# Fitting an antibody to a helical surface of a DUF222 protein

A surface that mixes charged and nonpolar side chains poses a chemical problem: a binder must cover the greasy patches without stripping water from charges it cannot pair. The helical site on this target, a DUF222 domain-containing protein from Euzebya (possibly one domain of it), set tryptophans and aliphatic residues among arginines and glutamates. The binder was an antibody Fv.

Target sequence: MHDAKGNAVTIDLTEDTTHRRFGAATLPVGRRAQLIALQQQLEWCEQAVIRTQRDADRAMRNSDLPDAERWQAVQRLRALSWKVCREVLPLISRVPPGLRDHDAFRGVEEAGHSLRRRTEDAMRDNANYAVDLVNAANDRTPVRW

Starting Fv: VH: QVQLVQSGAEVKKPGSSVKVSCKASGGTFNNNAISWVRQAPGQGLEWMGWIDPLVDLTNYAQKFQGRVIITADESSNTAYMELNSLKSEDTAVYYCAKDLVSSLRERALSFSIAMGIWGQGTMVTVSS VL: DIVLTQTPLSLPVSLGDQASISCRSSQSLLDFMGNTNLHWYLQKPGQSPKLLIYKVSKRASGVPDRFSGSGSGTDFTLKISRVEAEDLGVYFCSQDHIYSPPTFGAGTKLELK

Folding the sequences together gives this model.
């Protein structure tokens, strides 16, 4: 999961770093900002899935590409989808109950639903691309393990 | 056929870091995910994270997020797991494992890790 | 996280016995694509785990046909038709359902009476 420059971006709401203050117990700070940051991360992940899905589709439609490069595109989409489903989407269920009543949480829910739908669509495309690659390879040279 | 050979046992102090290596011998792991799994003495198995070395994309268990770094070096056929800020409860055997799917069709349809080939394990002892 | 509950935790057997190990998940492991990512591993004393069964019922390469897996939804079973000495050790079920990080059961120790 990366920003526009490819840097890894991680959000961990299970460890409330805004409560880590020296001395007496600190007041929660930036709850709205934390929810907005999570929403932005979900939206960013969706754009990454969209881009990677388009790249895989483009690779599959390019008759001049070697099978290895097509497989690489398919594997990128698989790996990203895996990360979204297993690491990113579960962050929503880990939002503390007290924050779920906050008006900003609706934006998180909506971005989460959108990301989930996009990622499931991408996973179906990826499976179809991979089947097409297997079938094409069998027509040229049988694959052996 | 393919074997995963890990670096040797380590004894570490709390607060330090450890980096365990996992080298593929007799083949490569370019097309398969590499997982890291640990096992504390007398305990069960715990998945730590995963890397796809072909696309250099990582995924970490939440428990280890921020403390674990998993990397791969394709030129040396070696994956690495670095665990920072060690605590006594990190004392465990650390395994690398290669995803092994029995057919390309299953690989194409699967969003799954079935860890088919395991390294021999690396004991990391964290003691004060 | 999805919790896998194995029963029994210890299974004493005589060689030649049939053995059966249960794994229950805290939620269905059937995904939207029709896959069920439930796997079985054997760890012999002093060794690394070895994959036996993947996706409920598929035997890994080199695994004898005396091992079989079955189940669906939340309930899964590993069976050994005739236990041999090489089968002794700890059996783990594992899941990697698409909306969950991978997790393992606590293990079932198959041991001689």
């Amino acid at each position: 999961m990366h920003d526009a420059k490819g840097n890894a971006v991680t959000i961990d709401l299970t460890e409330d770093t805004t409560h880590r203050r020296f001395g007496a117990a600190t007041l929660p700070v930036g709850r709205r900002a934390q929810l907005i940051a999570l929403q932005q991360q979900l939206e960013w992940c969706e754009q990454a899935v969209i881009r990677t899905q388009r790249d895989a589709d483009r690779a599959m439609r390019n008759s001049d590409l070697p099978d290895a490069e097509r497989w690489q595109a398919v594997q990128r989409l698989r790996a990203l989808s895996w990360k979204v489903c297993r690491e990113v989407l579960p962050l929503i269920s880990r939002v503390p109950p007290g924050l779920r009543d906050h008006d900003a949480f609706r934006g998180v829910e909506e971005a989460g639903h959108s990301l989930r739908r996009r990622t499931e669509d991408a996973m179906r495309d990826n499976a179809n691309y991979a089947v097409d690659l297997v079938n094409a390879a069998n027509d040229r040279t049988p694959v052996r393990w | 056929q393919v074997q995963l050979v890990q670096s040797g046992a380590e004894v570490k102090k709390p607060g330090s870091s450890v980096k365990v290596s996992c080298k593929a011998s007799g083949g490569t792991f370019n097309n398969n995910a590499i997982s890291w799994v640990r096992q504390a003495p007398g305990q069960g198995l715990e998945w730590m994270g995963w890397i796809d070395p072909l696309v250099d994309l990582t995924n970490y268990a939440q428990k280890f997020q921020g403390r674990v770094i998993i990397t791969a070096d394709e030129s040396s056929n070696t994956a690495y797991m670095e665990l920072n800020s060690l605590k006594s409860e990190d004392t465990a055997v650390y395994y690398c494992a290669k995803d092994l799917v029995s057919s390309l069709r299953e690989r194409a349809l699967s969003f799954s890790i079935a860890m088919g080939i395991w390294g021999q394990g690396t004991m990391v002892t964290v003691s004060s | 996280d999805i919790v896998l509950t194995q029963t029994p935790l210890s299974l004493p057997v005589s060689l030649g016995d049939q053995a059966s190990i249960s794994c229950r998940s805290s939620q269905s492991l059937l995904d939207f694509m029709g896959n069920t990512n439930l796997h079985w591993y054997l760890q012999k004393p002093g060794q690394s785990p070895k994959l036996l069964i993947y996706k409920v019922s598929k035997r890994a390469s080199g695994v004898p046909d005396r091992f079989s897996g079955s189940g669906s939804g939340t309930d899964f079973t590993l069976k050994i038709s005739r236990v041999e000495a090489e089968d002794l050790g700890v059996y783990f079920c594992s899941q990697d359902h698409i909306y969950s990080p991978p997790t393992f059961g606590a293990g079932t120790k198959l041991e001689l009476k």

All structures and binding effects described here were computed, not measured. Numbering runs sequentially along each chain. Antibody residues are marked heavy or light, and unmarked residues belong to the target. Each variant was compared with the template, the best design up to that point.

## Variant 1

Heavy L54→M + heavy S103→D + light Y99→L gave far weaker predicted binding. In the template, light Y99 in CDR-L3 lay against C85, L89, R116 and E120 and hydrogen-bonded to E120, which a leucine side chain cannot do. Heavy L54 had touched Q72 and Q75, while heavy S103 had no steady partner. The variant could not be placed reliably, leaving the cause uncertain.

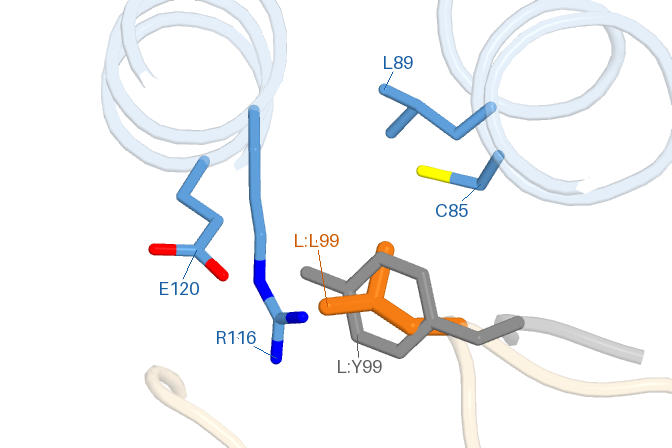
Light Y99→L beside C85, L89, R116 and E120, with the old side chain gray, the new one orange and target residues blue. Only one of the repeated predictions is pictured each time, with dashes for its possible hydrogen bonds; some don't hold up in repeat predictions, and the text doesn't count them.

## Variant 2

Heavy N59→R + heavy D99→P + heavy L104→N was predicted to destabilize the complex severely. Again, no dependable binding geometry emerged. Heavy N59 in CDR-H2 had contacted K83 and E87, so arginine may have met repulsion from the lysine. The other positions had no steady contacts, although proline could have distorted CDR-H3.

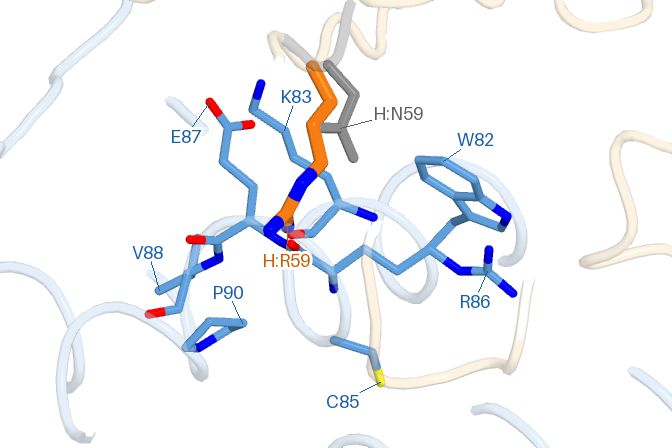
Heavy N59→R near K83, R86 and E87, with the variant laid onto the earlier design's pose.

## Variant 3

With heavy A108→F alone, predicted binding was stronger. The CDR-H3 alanine had reached only A130, whereas phenylalanine also covered V74, R78, N126 and A127. The ring probably buried nonpolar surface that a methyl group left exposed. The antibody shifted, gaining a hydrogen bond from heavy R105 to N128 and losing some CDR-H2 contacts. This variant became the template.

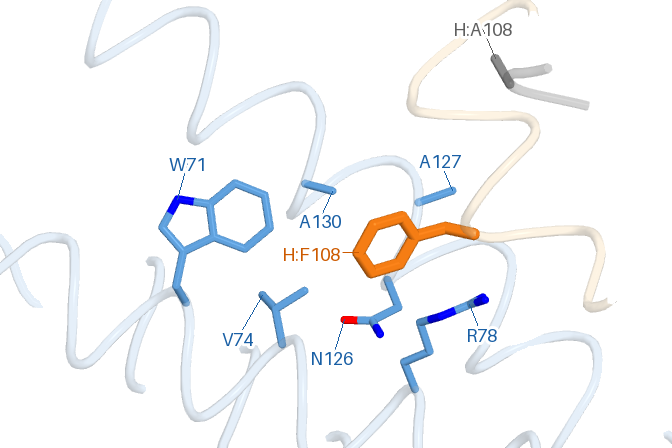
Heavy A108→F among V74, R78, N126, A127 and A130, with the old binder laid onto the new pose.

## Variant 4

Heavy L57→F + heavy R105→K + heavy L109→R was predicted to stabilize the complex. Heavy F57 in CDR-H2 kept leucine's contact with W82 and added K83. As the antibody shifted, heavy K105 traded A127 and the N128 hydrogen bond for V134 and a bond to N135, retaining V131. Heavy R109 only grazed the target where leucine had rested on M123 and A127. All three edits were carried forward, their individual contributions unresolved.

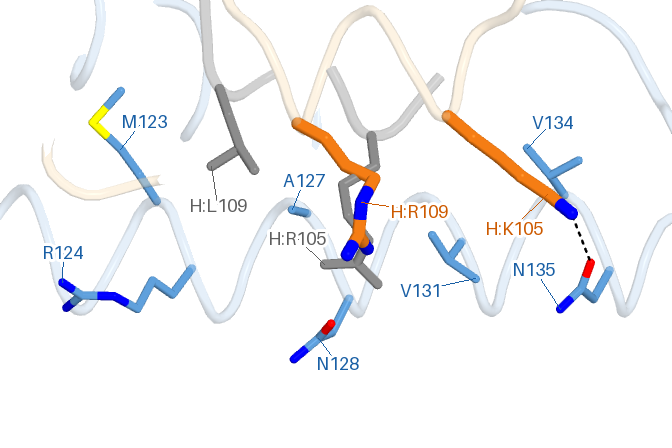
Heavy R105→K + heavy L109→R near M123, A127, N128, V131, V134 and N135.

## Variant 5

Heavy L104→Y + heavy R107→S + light F32→Y + light D96→N left predicted binding about the same. Both tyrosines preserved their predecessors' packing, heavy Y104 on W71 and light Y32 on E120, M123 and R124. Heavy S107 replaced a positive charge near R78 with a backbone hydrogen bond, but light N96 lost the aspartate's backbone bond to R86. Gains and losses may have cancelled, and the template was retained.

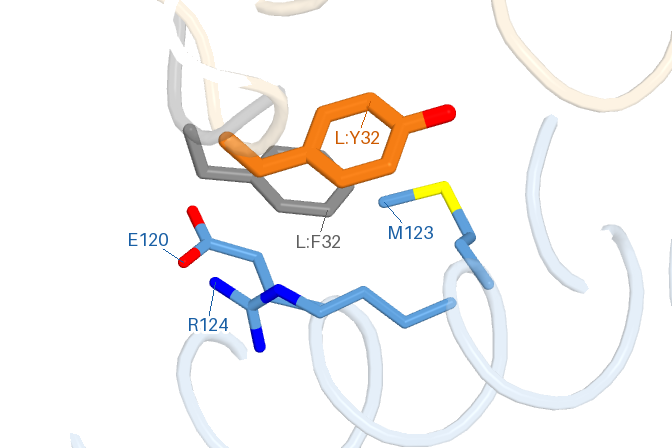
Light F32→Y beside E120, M123 and R124.

## Variant 6

Predicted binding for heavy D52→W + heavy L104→E + light D96→L + light Y99→F was far weaker. Heavy W52 touched W82 but gave up the aspartate's salt bridge to R78. Light F99, lacking a hydroxyl, lost the E120 hydrogen bond and also left L89. Heavy E104 came off W71 and light L96 off R86 as the pose shifted. The lost polar pairings were plausible causes.

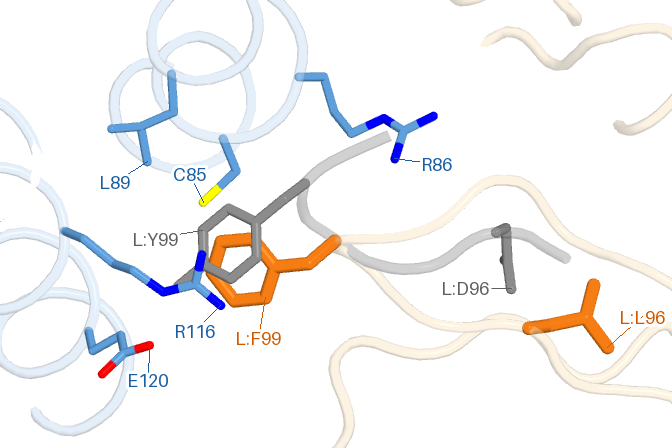
Light Y99→F + light D96→L near C85, R86, L89, R116 and E120.

## Variant 7

Heavy D56→E + heavy F57→Y + heavy L104→V + light F32→R was predicted to destabilize the complex greatly. Heavy Y57 gained a hydrogen bond to E87 but left W82. Light R32 in CDR-L1 formed a salt bridge with E120 but abandoned M123 and R124. Heavy V104 moved from W71 to A130 and V134, and heavy position 56 remained unengaged. The new polar bonds apparently did not repay the lost packing.

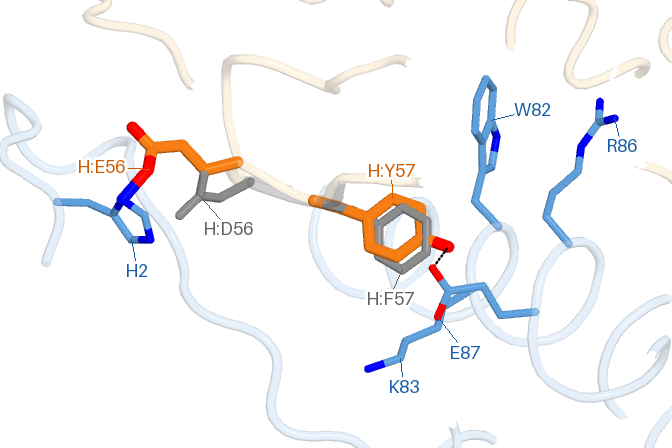
Heavy F57→Y + heavy D56→E near W82, K83, R86 and E87, with the old binder laid onto the new pose.

## Variant 8

Heavy D56→L + heavy F57→V + heavy F108→T weakened predicted binding. Heavy V57 reached A79 instead of W82 and K83, heavy T108 kept only N126 and A130 from the ring's broad footprint, and heavy L56 merely brushed K5. The antibody shifted and heavy K105 lost its bond to N135. Shrinking both aromatic residues together probably left too little surface covered.

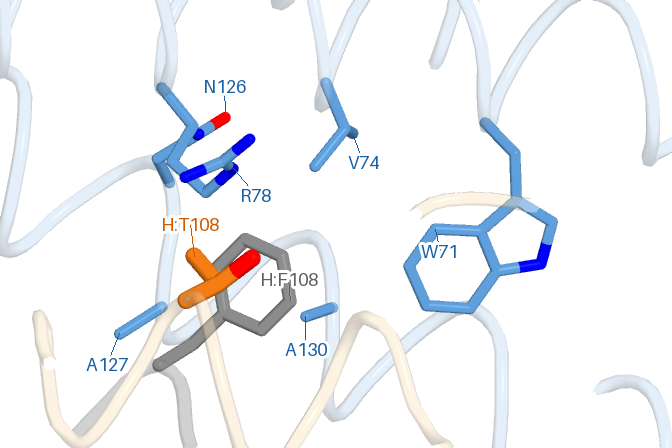
Heavy F108→T among W71, V74, R78, N126, A127 and A130.

## Variant 9

For heavy F111→M + light F32→M + light S100→D, predicted binding fell sharply. Heavy M111 in CDR-H3 still touched W82 and M123 and added a backbone bond to R86. Light M32, however, lost M123 and R124, and light D100 lost serine's backbone bond to R86 without forming a salt bridge. Flexible methionines may have been poor substitutes for flat, rigid rings.

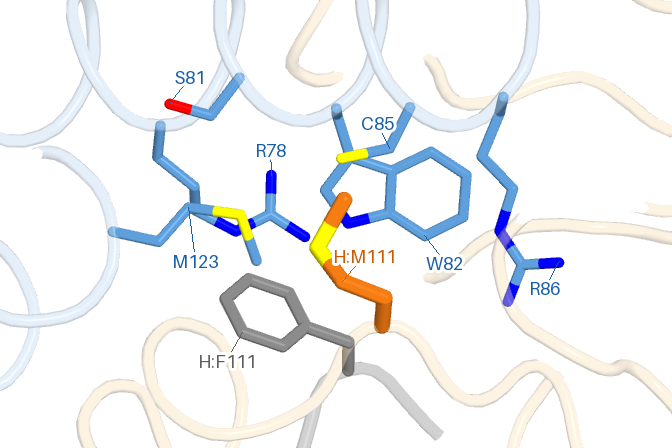
Heavy F111→M near W82, R86 and M123.

## Variant 10

Heavy V55→L + heavy R109→Y + heavy F111→V + light S100→N also gave much weaker predicted binding. Heavy Y109 improved on arginine's glancing contact by covering M123, R124 and A127, but the shorter heavy V111 no longer reached M123. Heavy L55 lost valine's fit against Q75 and A79, and light N100 lost the R86 backbone bond. In the shifted pose, these losses seemed to outweigh the gain.

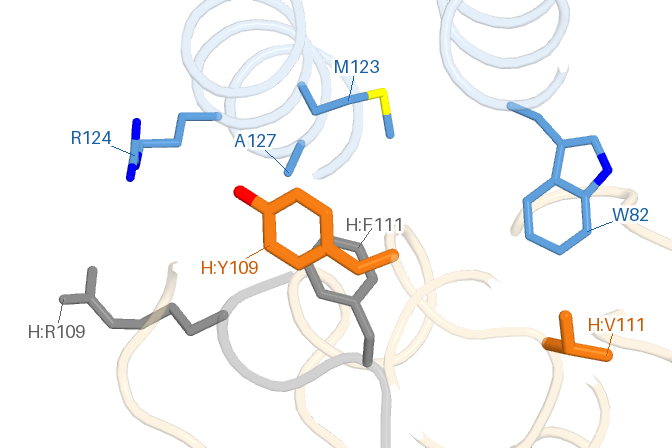
Heavy F111→V + heavy R109→Y near W82, M123, R124 and A127, with the old binder laid onto the new pose.

## Variant 11

The reversion heavy F57→L made little difference to predicted binding. Leucine kept K83 and exchanged W82 for A79, suggesting that either hydrophobic side chain suited this position. The gain in variant 4 therefore probably did not rest on this ring alone. The template kept phenylalanine.

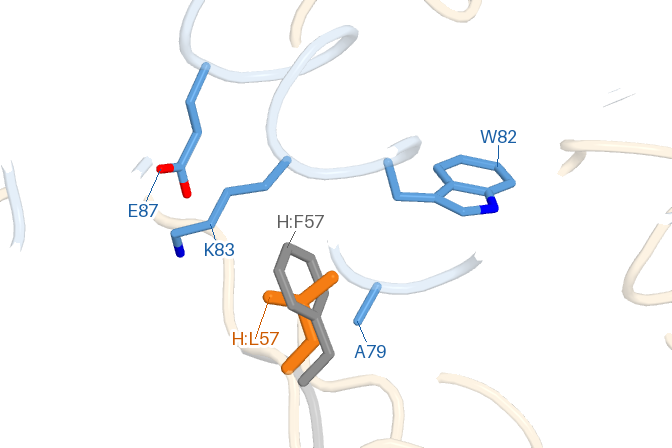
Heavy F57→L beside A79, W82, K83 and E87.

## Variant 12

Heavy V101→A + heavy S103→N + heavy R107→L was predicted to stabilize the complex. Heavy positions 101 and 103 had no steady target contact before or after. Heavy L107 removed the like charge beside R78 and made a backbone hydrogen bond to it, while heavy D52 gained a bond to W82. Relief of repulsion may have helped, but the similar change in variant 5 had brought no net gain, so it was not a complete explanation. This variant became the template.

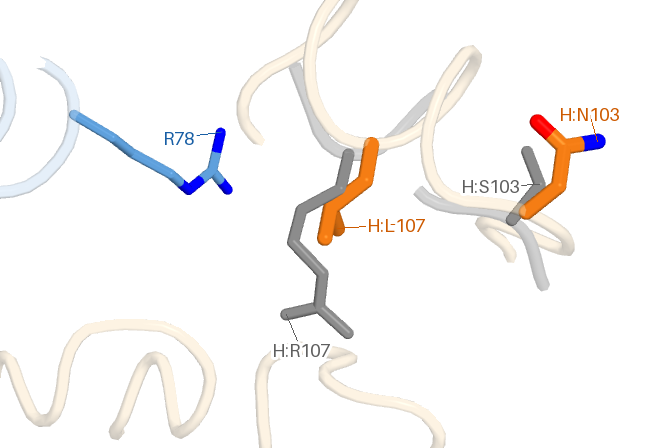
Heavy R107→L + heavy S103→N, shown with R78.

## Variant 13

Heavy D52→R + light I98→D + light Y99→L made predicted binding far weaker. No trustworthy pose was found, so only the template offered clues. Arginine reversed the charge that had paired with R78, aspartate replaced an isoleucine nestled against C85 and M123, and leucine removed the hydroxyl bonded to E120. Any of these could have been costly.

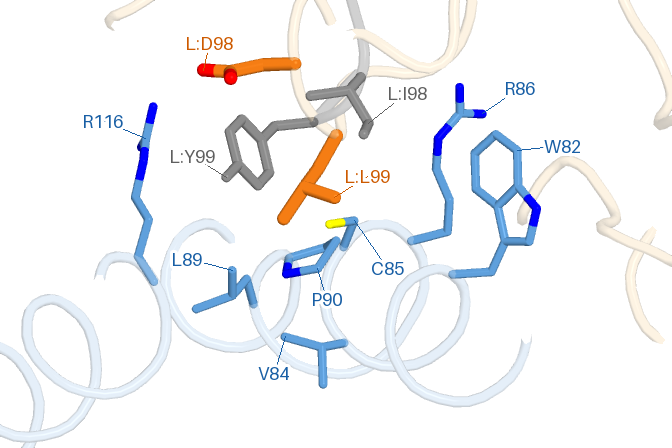
Light Y99→L + light I98→D near C85, R86, L89 and R116, with the variant laid onto the earlier design's pose.

## Variant 14

With heavy K105→R + heavy L107→R + heavy F108→A, predicted binding was essentially unchanged. Heavy R105 kept V131 and the N135 bond, heavy R107 restored the like charge near R78, and heavy A108 lost the ring's packing. New backbone bonds to R78 from heavy A108 and heavy S110 may have compensated. The ring was thus not indispensable in this setting, though the template stayed as it was.

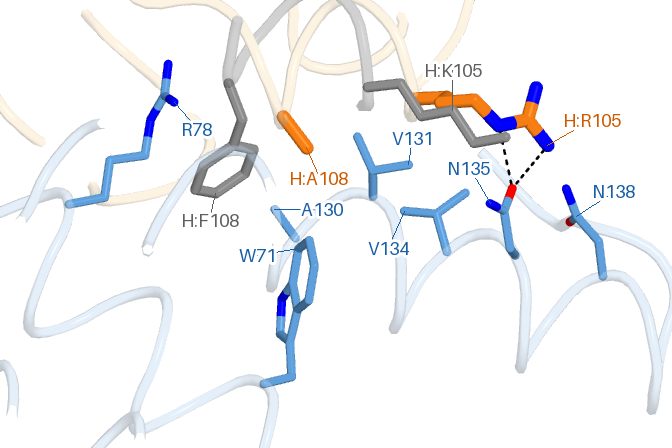
Heavy F108→A + heavy K105→R near W71, R78, A130, V131, V134 and N135.

## Variant 15

Heavy P53→L + light A60→Y + light D96→A + light P102→V strengthened predicted binding. Of the old residues, only light P102 had even grazed the target, at R86, and none of the new ones made steady contact. The contacts did not explain the gain. All four edits entered the template.

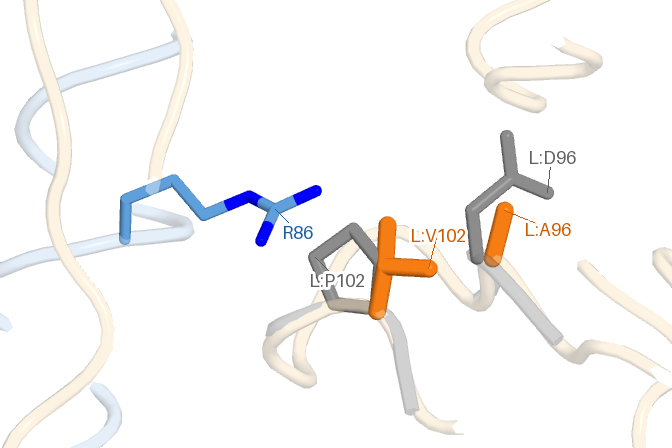
Light P102→V + light D96→A, shown with R86.

## Variant 16

Heavy N59→Q + heavy K105→F + heavy F111→M was predicted to destabilize the complex markedly. Heavy Q59 stayed against R86 and added a bond to its backbone. Heavy F105 still covered V131 and V134 but could not hydrogen-bond to N135, and heavy M111 lost M123. The bond from heavy D52 to W82 also disappeared. Together these losses probably accounted for the decline.

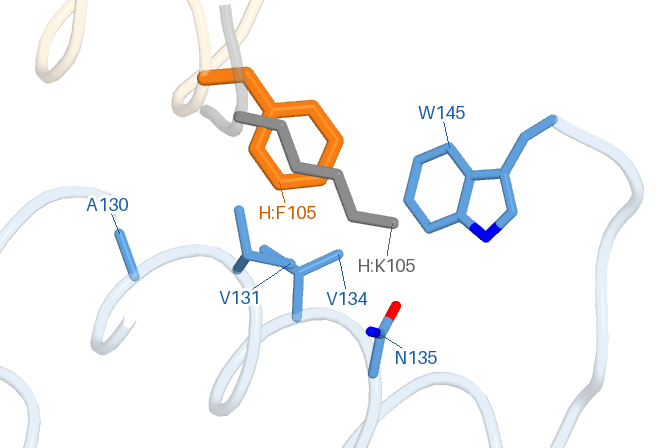
Heavy K105→F near V131, V134 and N135.

## What the predictions favor at this site

The best design was variant 15, which accumulated the edits of variants 3, 4, 12 and 15. Its modelled interface was confident and its predicted binding far stronger than that of the starting Fv.

Final Fv: VH: QVQLVQSGAEVKKPGSSVKVSCKASGGTFNNNAISWVRQAPGQGLEWMGWIDLLVDFTNYAQKFQGRVIITADESSNTAYMELNSLKSEDTAVYYCAKDLASNLKELFRSFSIAMGIWGQGTMVTVSS VL: DIVLTQTPLSLPVSLGDQASISCRSSQSLLDFMGNTNLHWYLQKPGQSPKLLIYKVSKRYSGVPDRFSGSGSGTDFTLKISRVEAEDLGVYFCSQAHIYSPVTFGAGTKLELK

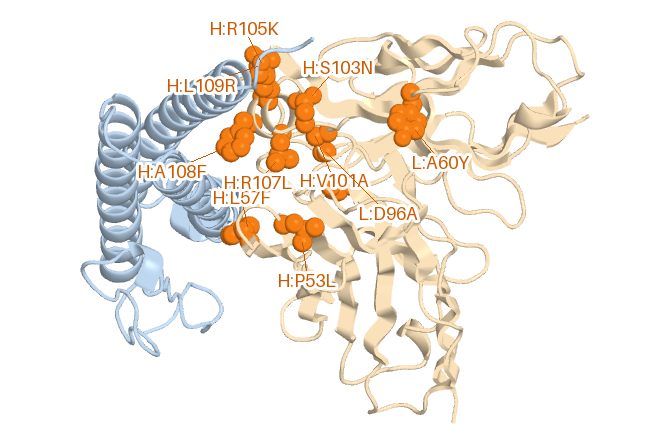
The final complex, with the target pale blue, the binder pale orange and side chains that differ from the start as orange spheres.

The predictions favored hydrophobic cover over W82 and M123, supplied by heavy F111 and light I98, with an aromatic ring at light 32 and phenylalanine or leucine at heavy 57. Phenylalanine at heavy 108, spanning V74 to A130, gave the only gain traced to a single edit, although alanine was later tolerated alongside other changes.

The favored polar partners were heavy D52 for R78, the hydroxyl of light Y99 for E120, and lysine or arginine at heavy 105 for N135. The best design also had an uncharged residue at heavy 107 beside R78 and met R86 through the backbones of light I98 and light S100.

The predictions argued against replacing heavy D52, heavy N59, heavy F111, light Y99 or light S100, and against trading packing for an isolated polar bond. Because these warnings came from combined edits, they marked positions to treat cautiously without fixing the cost of any one.